Client: The target is a DinB family protein from Bacillales, with this sequence: MSNALLSTAKSVRQMVIQQIQSISEELFDVQPDQFNNTIRWNVGHIAFINEYFLSLALPIEFNLPDNYAQLFNTGTKPSDWNDIPPTKEQLIQNLSSQLASFSDIPSSVFDQQMHPPIELGPLKFETFEEVFNFATVHETMHFATISCLLKVLQYQKV

The starting minibinder is: MSRKEFIEEMLKEFFEKYKDQLPYIEEEDVGEGLYIAISLLFAEYDSGNITEEEAKEIFKIAMNF

Co-folded model of the target and the binder:
């Protein structure tokens, strides 16, 4: 179970990094009228939320810059930014460092109880495995949003 | 429910959220990421770890988080 979950998380992150590498930086801040955010926001949000959940569950250092919370946390948006966001290259480095850290997660941790359990609305995550699975599902939602943003940006290039 | 039915229901949830924002986005445009998310939730549901209702709730919260 835990090996399959970890393997999936690694594969998802590799796909995200590969997609981000292919997107020119000029597109990162183009915000279509249909969206309240951008490619840059979605990439930073993936990095921030993954680090946040892992830092709650594991004795790891939070290694993202201090301003990522105010740039990328749930409920933020690019139109409210009052600080300089990271570059595409910085974001790729953040994502790559997290991918490398996945290999350092001991398999024994996945059954570990959360103290306290993590609550998101009606959801209650009692084990690290549950939190880690949610982080992967969440990442793939924002990966899909980036794909939708790209499609809209390409269509509007008329 | 079958894997196919589960996938169709989750895709419906995703497009319902974005229907007014993404009028020219089609099912094939959402990429592999969404299918992976749905597959992870189906595996938990099919193994009996979560109910159908719990899977939908996880999907909605993840989509809005």
């Amino acid at each position: 179970m835990s090996n399959a979950l970890l393997s999936t998380a690694k594969s998802v992150r590799q796909m995200v990094i590969q997609q981000i590498q292919s997107i020119s930086e000029e597109l990162f801040d183009v915000q279509p009228d249909q969206f309240n955010n951008t490619i840059r926001w979605n990439v930073g949000h993936i990095a921030f939320i993954n680090e946040y959940f892992l830092s709650l569950a594991l004795p790891i250092e939070f290694n993202l810059p201090d301003n990522y919370a105010q740039l990328f946390n749930t409920g933020t948006k690019p139109s409210d930014w009052n600080d300089i966001p990271p570059t595409k290259e910085q974001l790729i480095q953040n994502l790559s460092s997290q991918l490398a850290s996945f290999s350092d997660i001991p398999s024994s941790v996945f059954d570990q109880q959360m103290h306290p359990p993590i609550e998101l609305g009606p959801l209650k995550f009692e084990t690290f495995e549950e939190v880690f699975n949610f982080a992967t599902v969440h990442e793939t939602m924002h990966f899909a949003t980036i794909s939708c943003l790209l499609k809209v940006l390409q269509y509007q290039k008329v | 429910m079958s894997r196919k039915e589960f996938i169709e229901e989750m895709l419906k949830e995703f497009f319902e959220k974005y229907k007014d924002q993404l009028p020219y986005i089609e099912e094939e445009d959402v990429g592999e990421g969404l299918y992976i998310a749905i597959s992870l939730l189906f595996a938990e549901y099919d193994s009996g770890n979560i109910t159908e209702e719990e899977a939908k709730e996880i999907f909605k919260i993840a989509m809005n988080f």

Where do they meet?

Consultant: Mainly along the target's helical stretch from E129 to Y155, with neighbouring patches around M15, F35, I49 and L123. The binder brings three helices and its terminal F65. All structures here are computed, as is every judgment that binding rises, falls or holds. The best design so far is the reference.

Client: Take F14Y, L41G, E57A and I58M. In helix 1, F14 rests on target A144 and C148. In helix 2, L41 grazes target V137, and in helix 3, E57 and I58 meet target P122 and L123 respectively. Would this variant bind any differently?

Consultant: Yes, more weakly in the prediction. Y14 adds target M141, A57 shifts to L123 and M58 adds F134, but G41 has no lasting contact. Glycine may destabilize its helix, though no mutation is isolated.

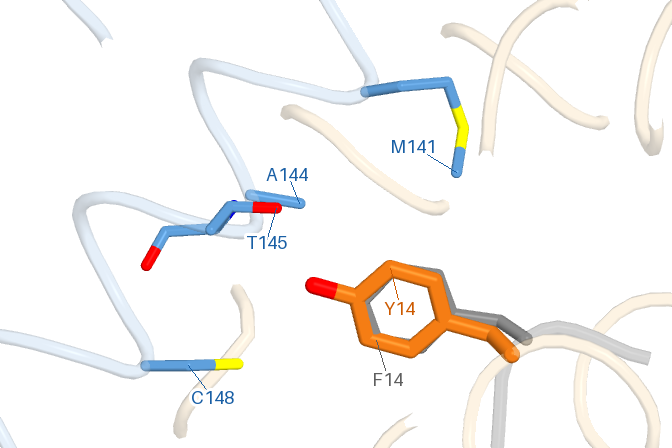
F14Y beside target M141, A144, T145 and C148, with the old side chain gray, the new one orange and target residues blue. Only one of the repeated predictions is pictured each time, with dashes for its possible hydrogen bonds; the text follows the consensus of the predictions, so the two can differ.

Client: In helix 2, D29 forms a salt bridge with target K151, and E32 brushes target M15. Do D29E and E32D disrupt association?

Consultant: Yes, predicted association suffers. D32 still skims M15, but E29 loses the bridge. The charge is unchanged, so side-chain length probably matters.

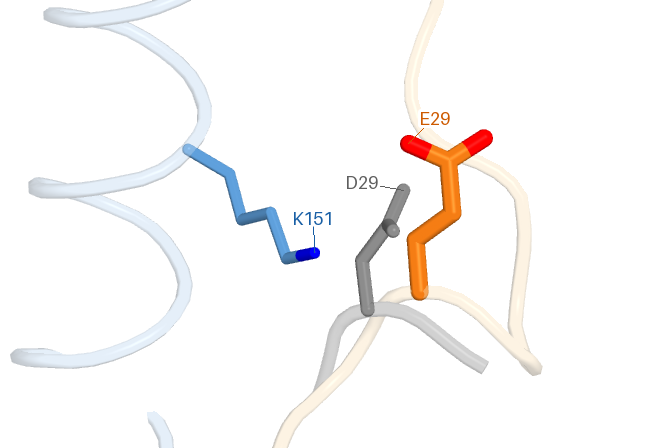
D29E beside target K151.

Client: Next come F14Y, Y24V, I36L and L40M. Loop residue Y24 leans on target Y155. In helix 2, I36 touches target V12 and M15, and L40 touches T8 and T136. Is binding strength sacrificed?

Consultant: Yes, it is predicted to drop. Y14 keeps only target C148, V24 retains Y155, L36 trades M15 for T140, and M40 adds V137. Tyrosine's hydroxyl may suit that nonpolar patch poorly, but it never appears as the only change.

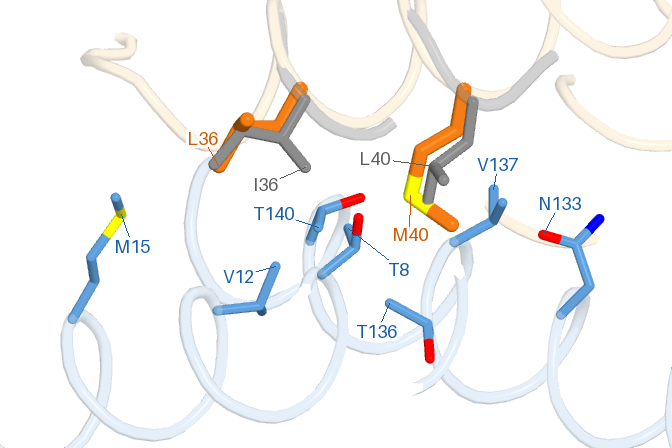
L40M and I36L among target T8, V12, M15, T136, V137 and T140.

Client: A62, in helix 3, nestles among target F134, V137, H138 and M141. Could A62F, together with L41Q near target V137, boost binding?

Consultant: No, predicted binding falls sharply, and no reliable bound arrangement emerges. A space that fits a methyl group probably cannot take a ring, although L41Q may contribute.

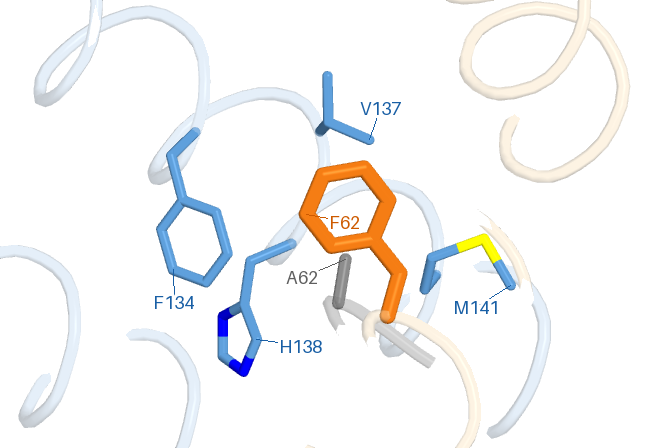
A62F amid target F134, V137, H138 and M141.

Client: I61, also in helix 3, contacts target P122, L123 and F134. Is I61A a downgrade when paired with F14D, at the target's A144 and C148 patch?

Consultant: Yes, a large predicted downgrade, with the binder's placement left uncertain. Putting a charge on one nonpolar patch while stripping carbon from another plausibly weakens two anchors.

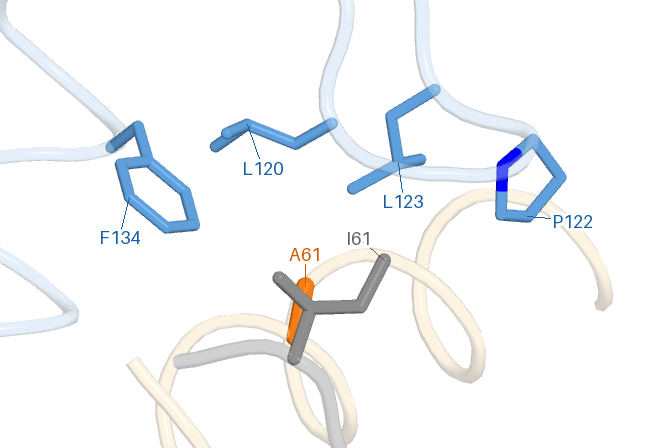
I61A near target L120, P122, L123 and F134.

Client: N64 lies at the fringe of target T74. F65 hydrogen-bonds through its backbone to target H45 and T74, and sits against I49, F53, T74, L120 and H138. Do N64H and F65V favour complex formation?

Consultant: It is predicted to be disfavoured. H64 stays peripheral. V65 keeps the backbone bonds but loses packing with target F53 and T74, suggesting it is too short for the pocket. Binder E44 also comes close to the like-charged target E129.

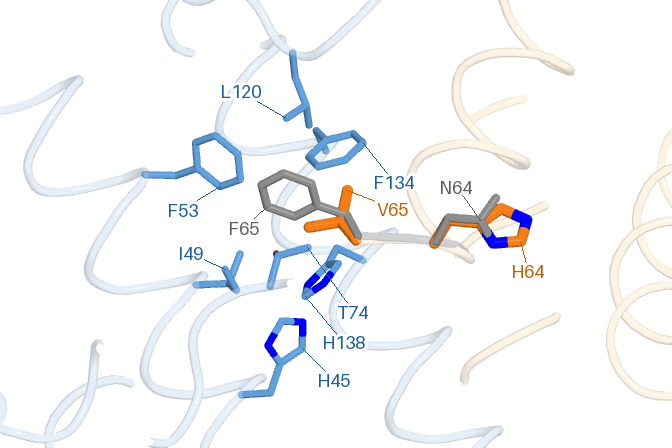
F65V and N64H around target H45, I49, F53, T74, L120, F134 and H138.

Client: In helix 2, A37 faces target V137 and T140, while L41 just reaches V137. Would A37L with L41V change binding?

Consultant: Yes, it is expected to be far weaker, and the prediction settles on no convincing complex. Leucine may be too long for position 37, though L41V could share the blame.

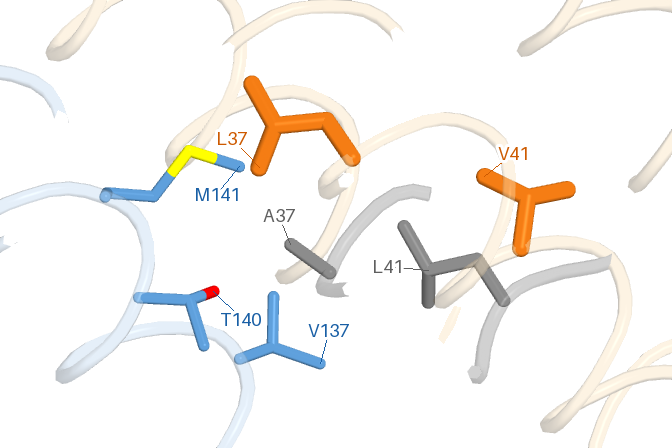
A37L and L41V laid onto the earlier design's pose, beside target V137, T140 and M141.

Client: Do D29E and F65L, at the bridge to target K151 and in the terminal pocket, disrupt association?

Consultant: Yes, severely in the model. E29 again loses the salt bridge, and L65 gains target F134 but gives up I49. Setbacks at two separate sites may add up.

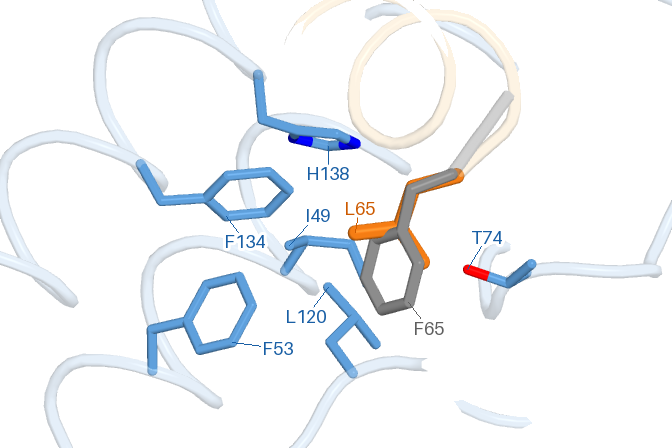
F65L among target I49, F53, T74, L120, F134 and H138.

Client: Consider L40I, where leucine touches target T8 and T136, and I61V, against target P122, L123 and F134. Do they sacrifice strength?

Consultant: No, predicted strength improves, and this becomes the reference. I40 adds target V137 as binder A37 loses it, and V61 keeps all three partners. These branched side chains may fit more snugly, but their effects cannot be separated.

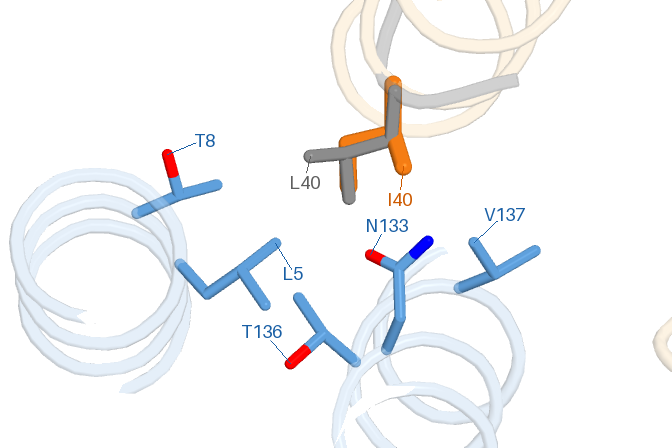
L40I near target L5, T8, N133, T136 and V137.

Client: M63, in helix 3, lies against target M141. Could M63L boost binding, along with F65M in the terminal pocket?

Consultant: No, predicted binding stays level, so neither is kept. L63 only skims target M141, while M65 keeps the backbone bonds and exchanges packing on T74 for F134. Methionine seems long and flexible enough to replace the ring.

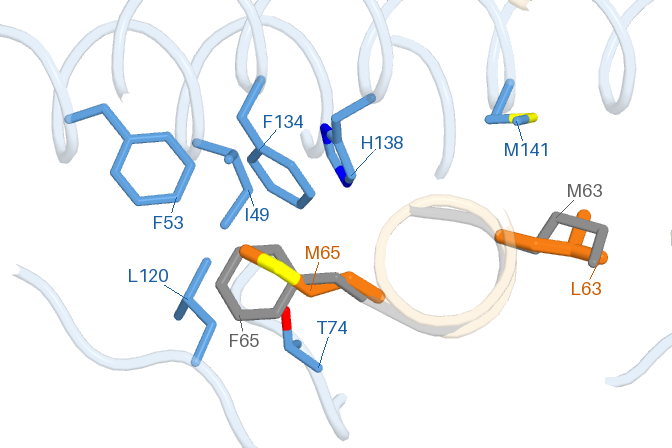
F65M and M63L with target I49, F53, T74, L120, F134, H138 and M141.

Client: Q21, in helix 1, touches target Q34, and E44, in helix 2, grazes target N133. Should Q21A with E44R count as a downgrade?

Consultant: No, it is a predicted upgrade and the new reference. A21 contacts both Q34 and F35 on the target, and R44 hydrogen-bonds to N133. Replacing a negative charge near target E129 plausibly helps, though alanine may contribute too.

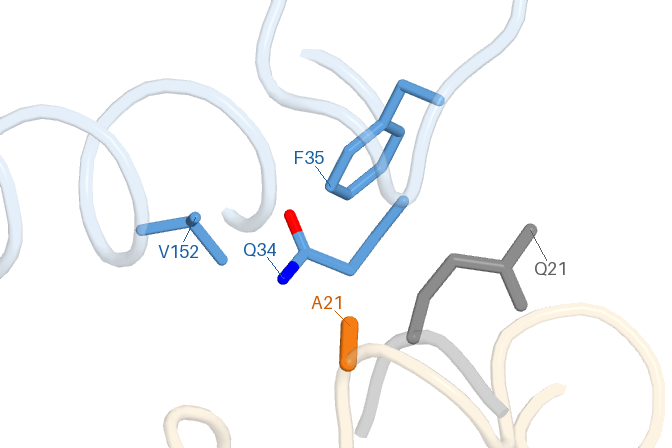
Q21A beside target Q34, F35 and V152.

Client: Now A21V, L41Y, E57K and F65M. On the target, A21 meets Q34 and F35, L41 meets V137, E57 meets P122 and L123, and F65 fills its pocket. Is complex formation favoured?

Consultant: It is disfavoured in the prediction. V21 trades target F35 for V152, K57 keeps its partners, and M65 gains F134 but loses packing with T74 and H138. Y41 hydrogen-bonds to target N133 while R44 stops doing so, so the new bond may merely replace an old one.

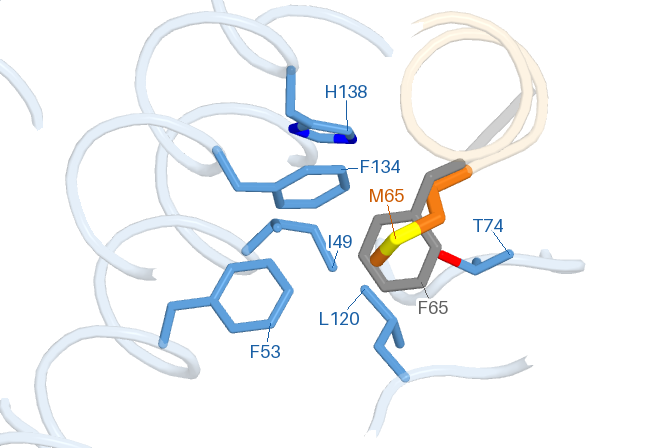
F65M within target I49, F53, T74, L120, F134 and H138.

Client: Would V61M and F65A bind differently? They alter the contact with target P122, L123 and F134, and the neighbouring terminal pocket.

Consultant: Yes, modelled binding is weaker. M61 swaps target P122 for L120, and A65 retains only the backbone bond to H45. Emptying the pocket is the likeliest cost.

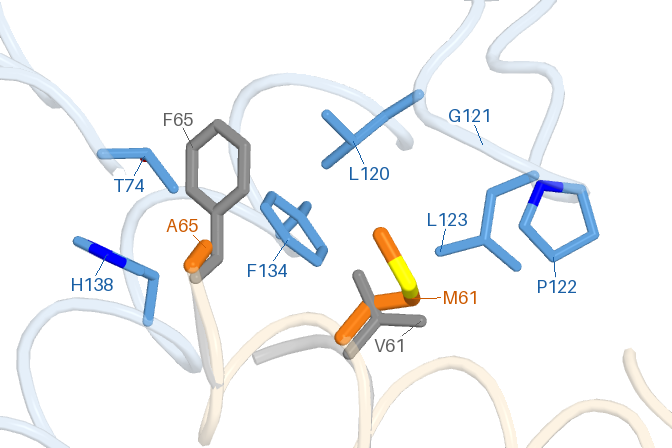
F65A and V61M near target T74, L120, G121, P122, L123, F134 and H138.

Client: In the reference, A37 only lightly touches target V137, T140 and M141, and M63 is marginal on M141. Do A37V and M63L disrupt association?

Consultant: No, predicted association is promoted, and both are carried forward. V37 settles against target T140 and M141, and L63 against M141. Since M63L appeared earlier in a level variant, valine may be the main contributor, filling a gap that leucine might overcrowd.

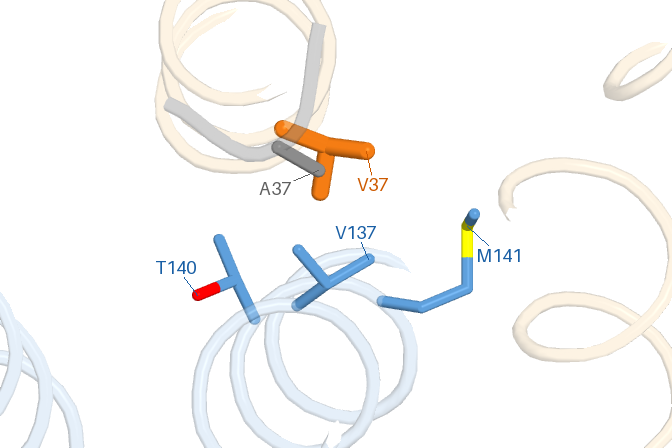
A37V against target V137, T140 and M141.

Client: Take I25V, F42L, N49K and F65M. Loop residue I25 contacts target C148 and K151, and F65 occupies its pocket. F42 in helix 2 and N49 in the following loop have no consistent target partner. Is strength sacrificed?

Consultant: No, predicted strength rises, making this the reference. V25 and M65 preserve the packing, and L42 stays off the interface. K49 reaches target M1, and both K49 and R44 form salt bridges with target E129. That charge pairing is a plausible source of the gain, though nothing isolates it.

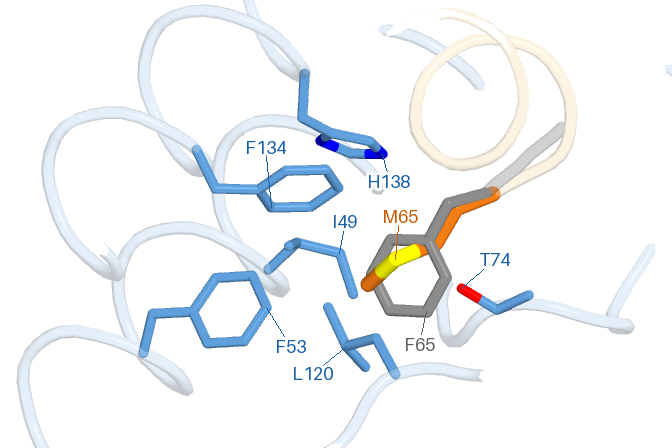
F65M surrounded by target I49, F53, T74, L120, F134 and H138.

Client: Y24 now touches target V152 and Y155, and I36 touches target M15 and T140. Could Y24V and I36T boost binding?

Consultant: No, binding is expected to stay level, so the reference stands. V24 keeps only Y155 and T36 only T140, suggesting that the lost contacts matter little.

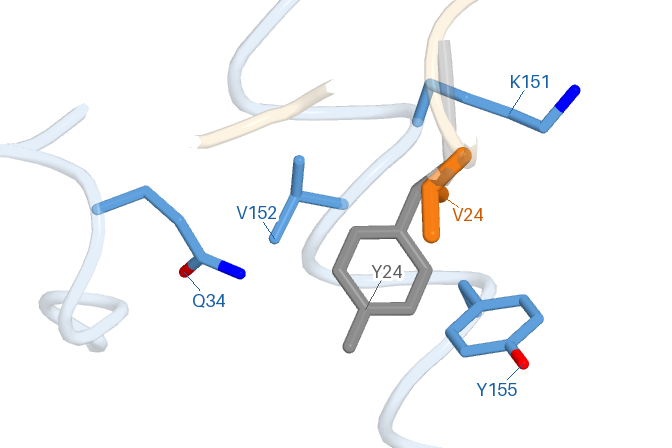
Y24V near target Q34, K151, V152 and Y155.

Client: Which design comes out best?

Consultant: The one carrying Q21A, I25V, A37V, L40I, F42L, E44R, N49K, I61V, M63L and F65M. It is predicted to bind far better than the start, with a confidently modelled interface.

Its sequence is: MSRKEFIEEMLKEFFEKYKDALPYVEEEDVGEGLYIVISILLARYDSGKITEEEAKEIFKVALNM

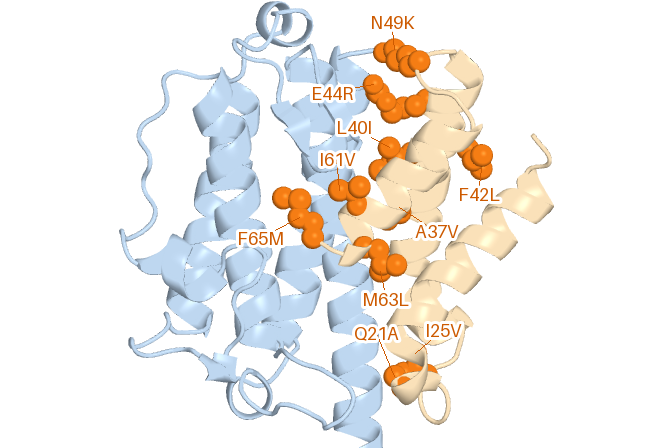
The whole final complex, with the target pale blue, the binder pale orange and side chains that differ from the start as orange spheres.

Client: So what does this target want from a binder?

Consultant: The predictions favour closely fitted nonpolar side chains: F14 against target A144 and C148, V37 and L63 around M141, I40 by T8 and V137, V61 against L123 and F134, and a small A62 between F134 and M141. Position 65 needs a long or aromatic nonpolar side chain, methionine or phenylalanine, with its backbone bonded to target H45 and T74. Around this core, they favour aspartate at 29 for target K151 and positive charges at 44 and 49 for target E129. Positions 24 and 36 look more tolerant.

Because the mutations come in groups, the warnings are inferences: avoid charge at 14, a longer acid at 29, large side chains at 37 or 62, alanine at 61 and short side chains at 65.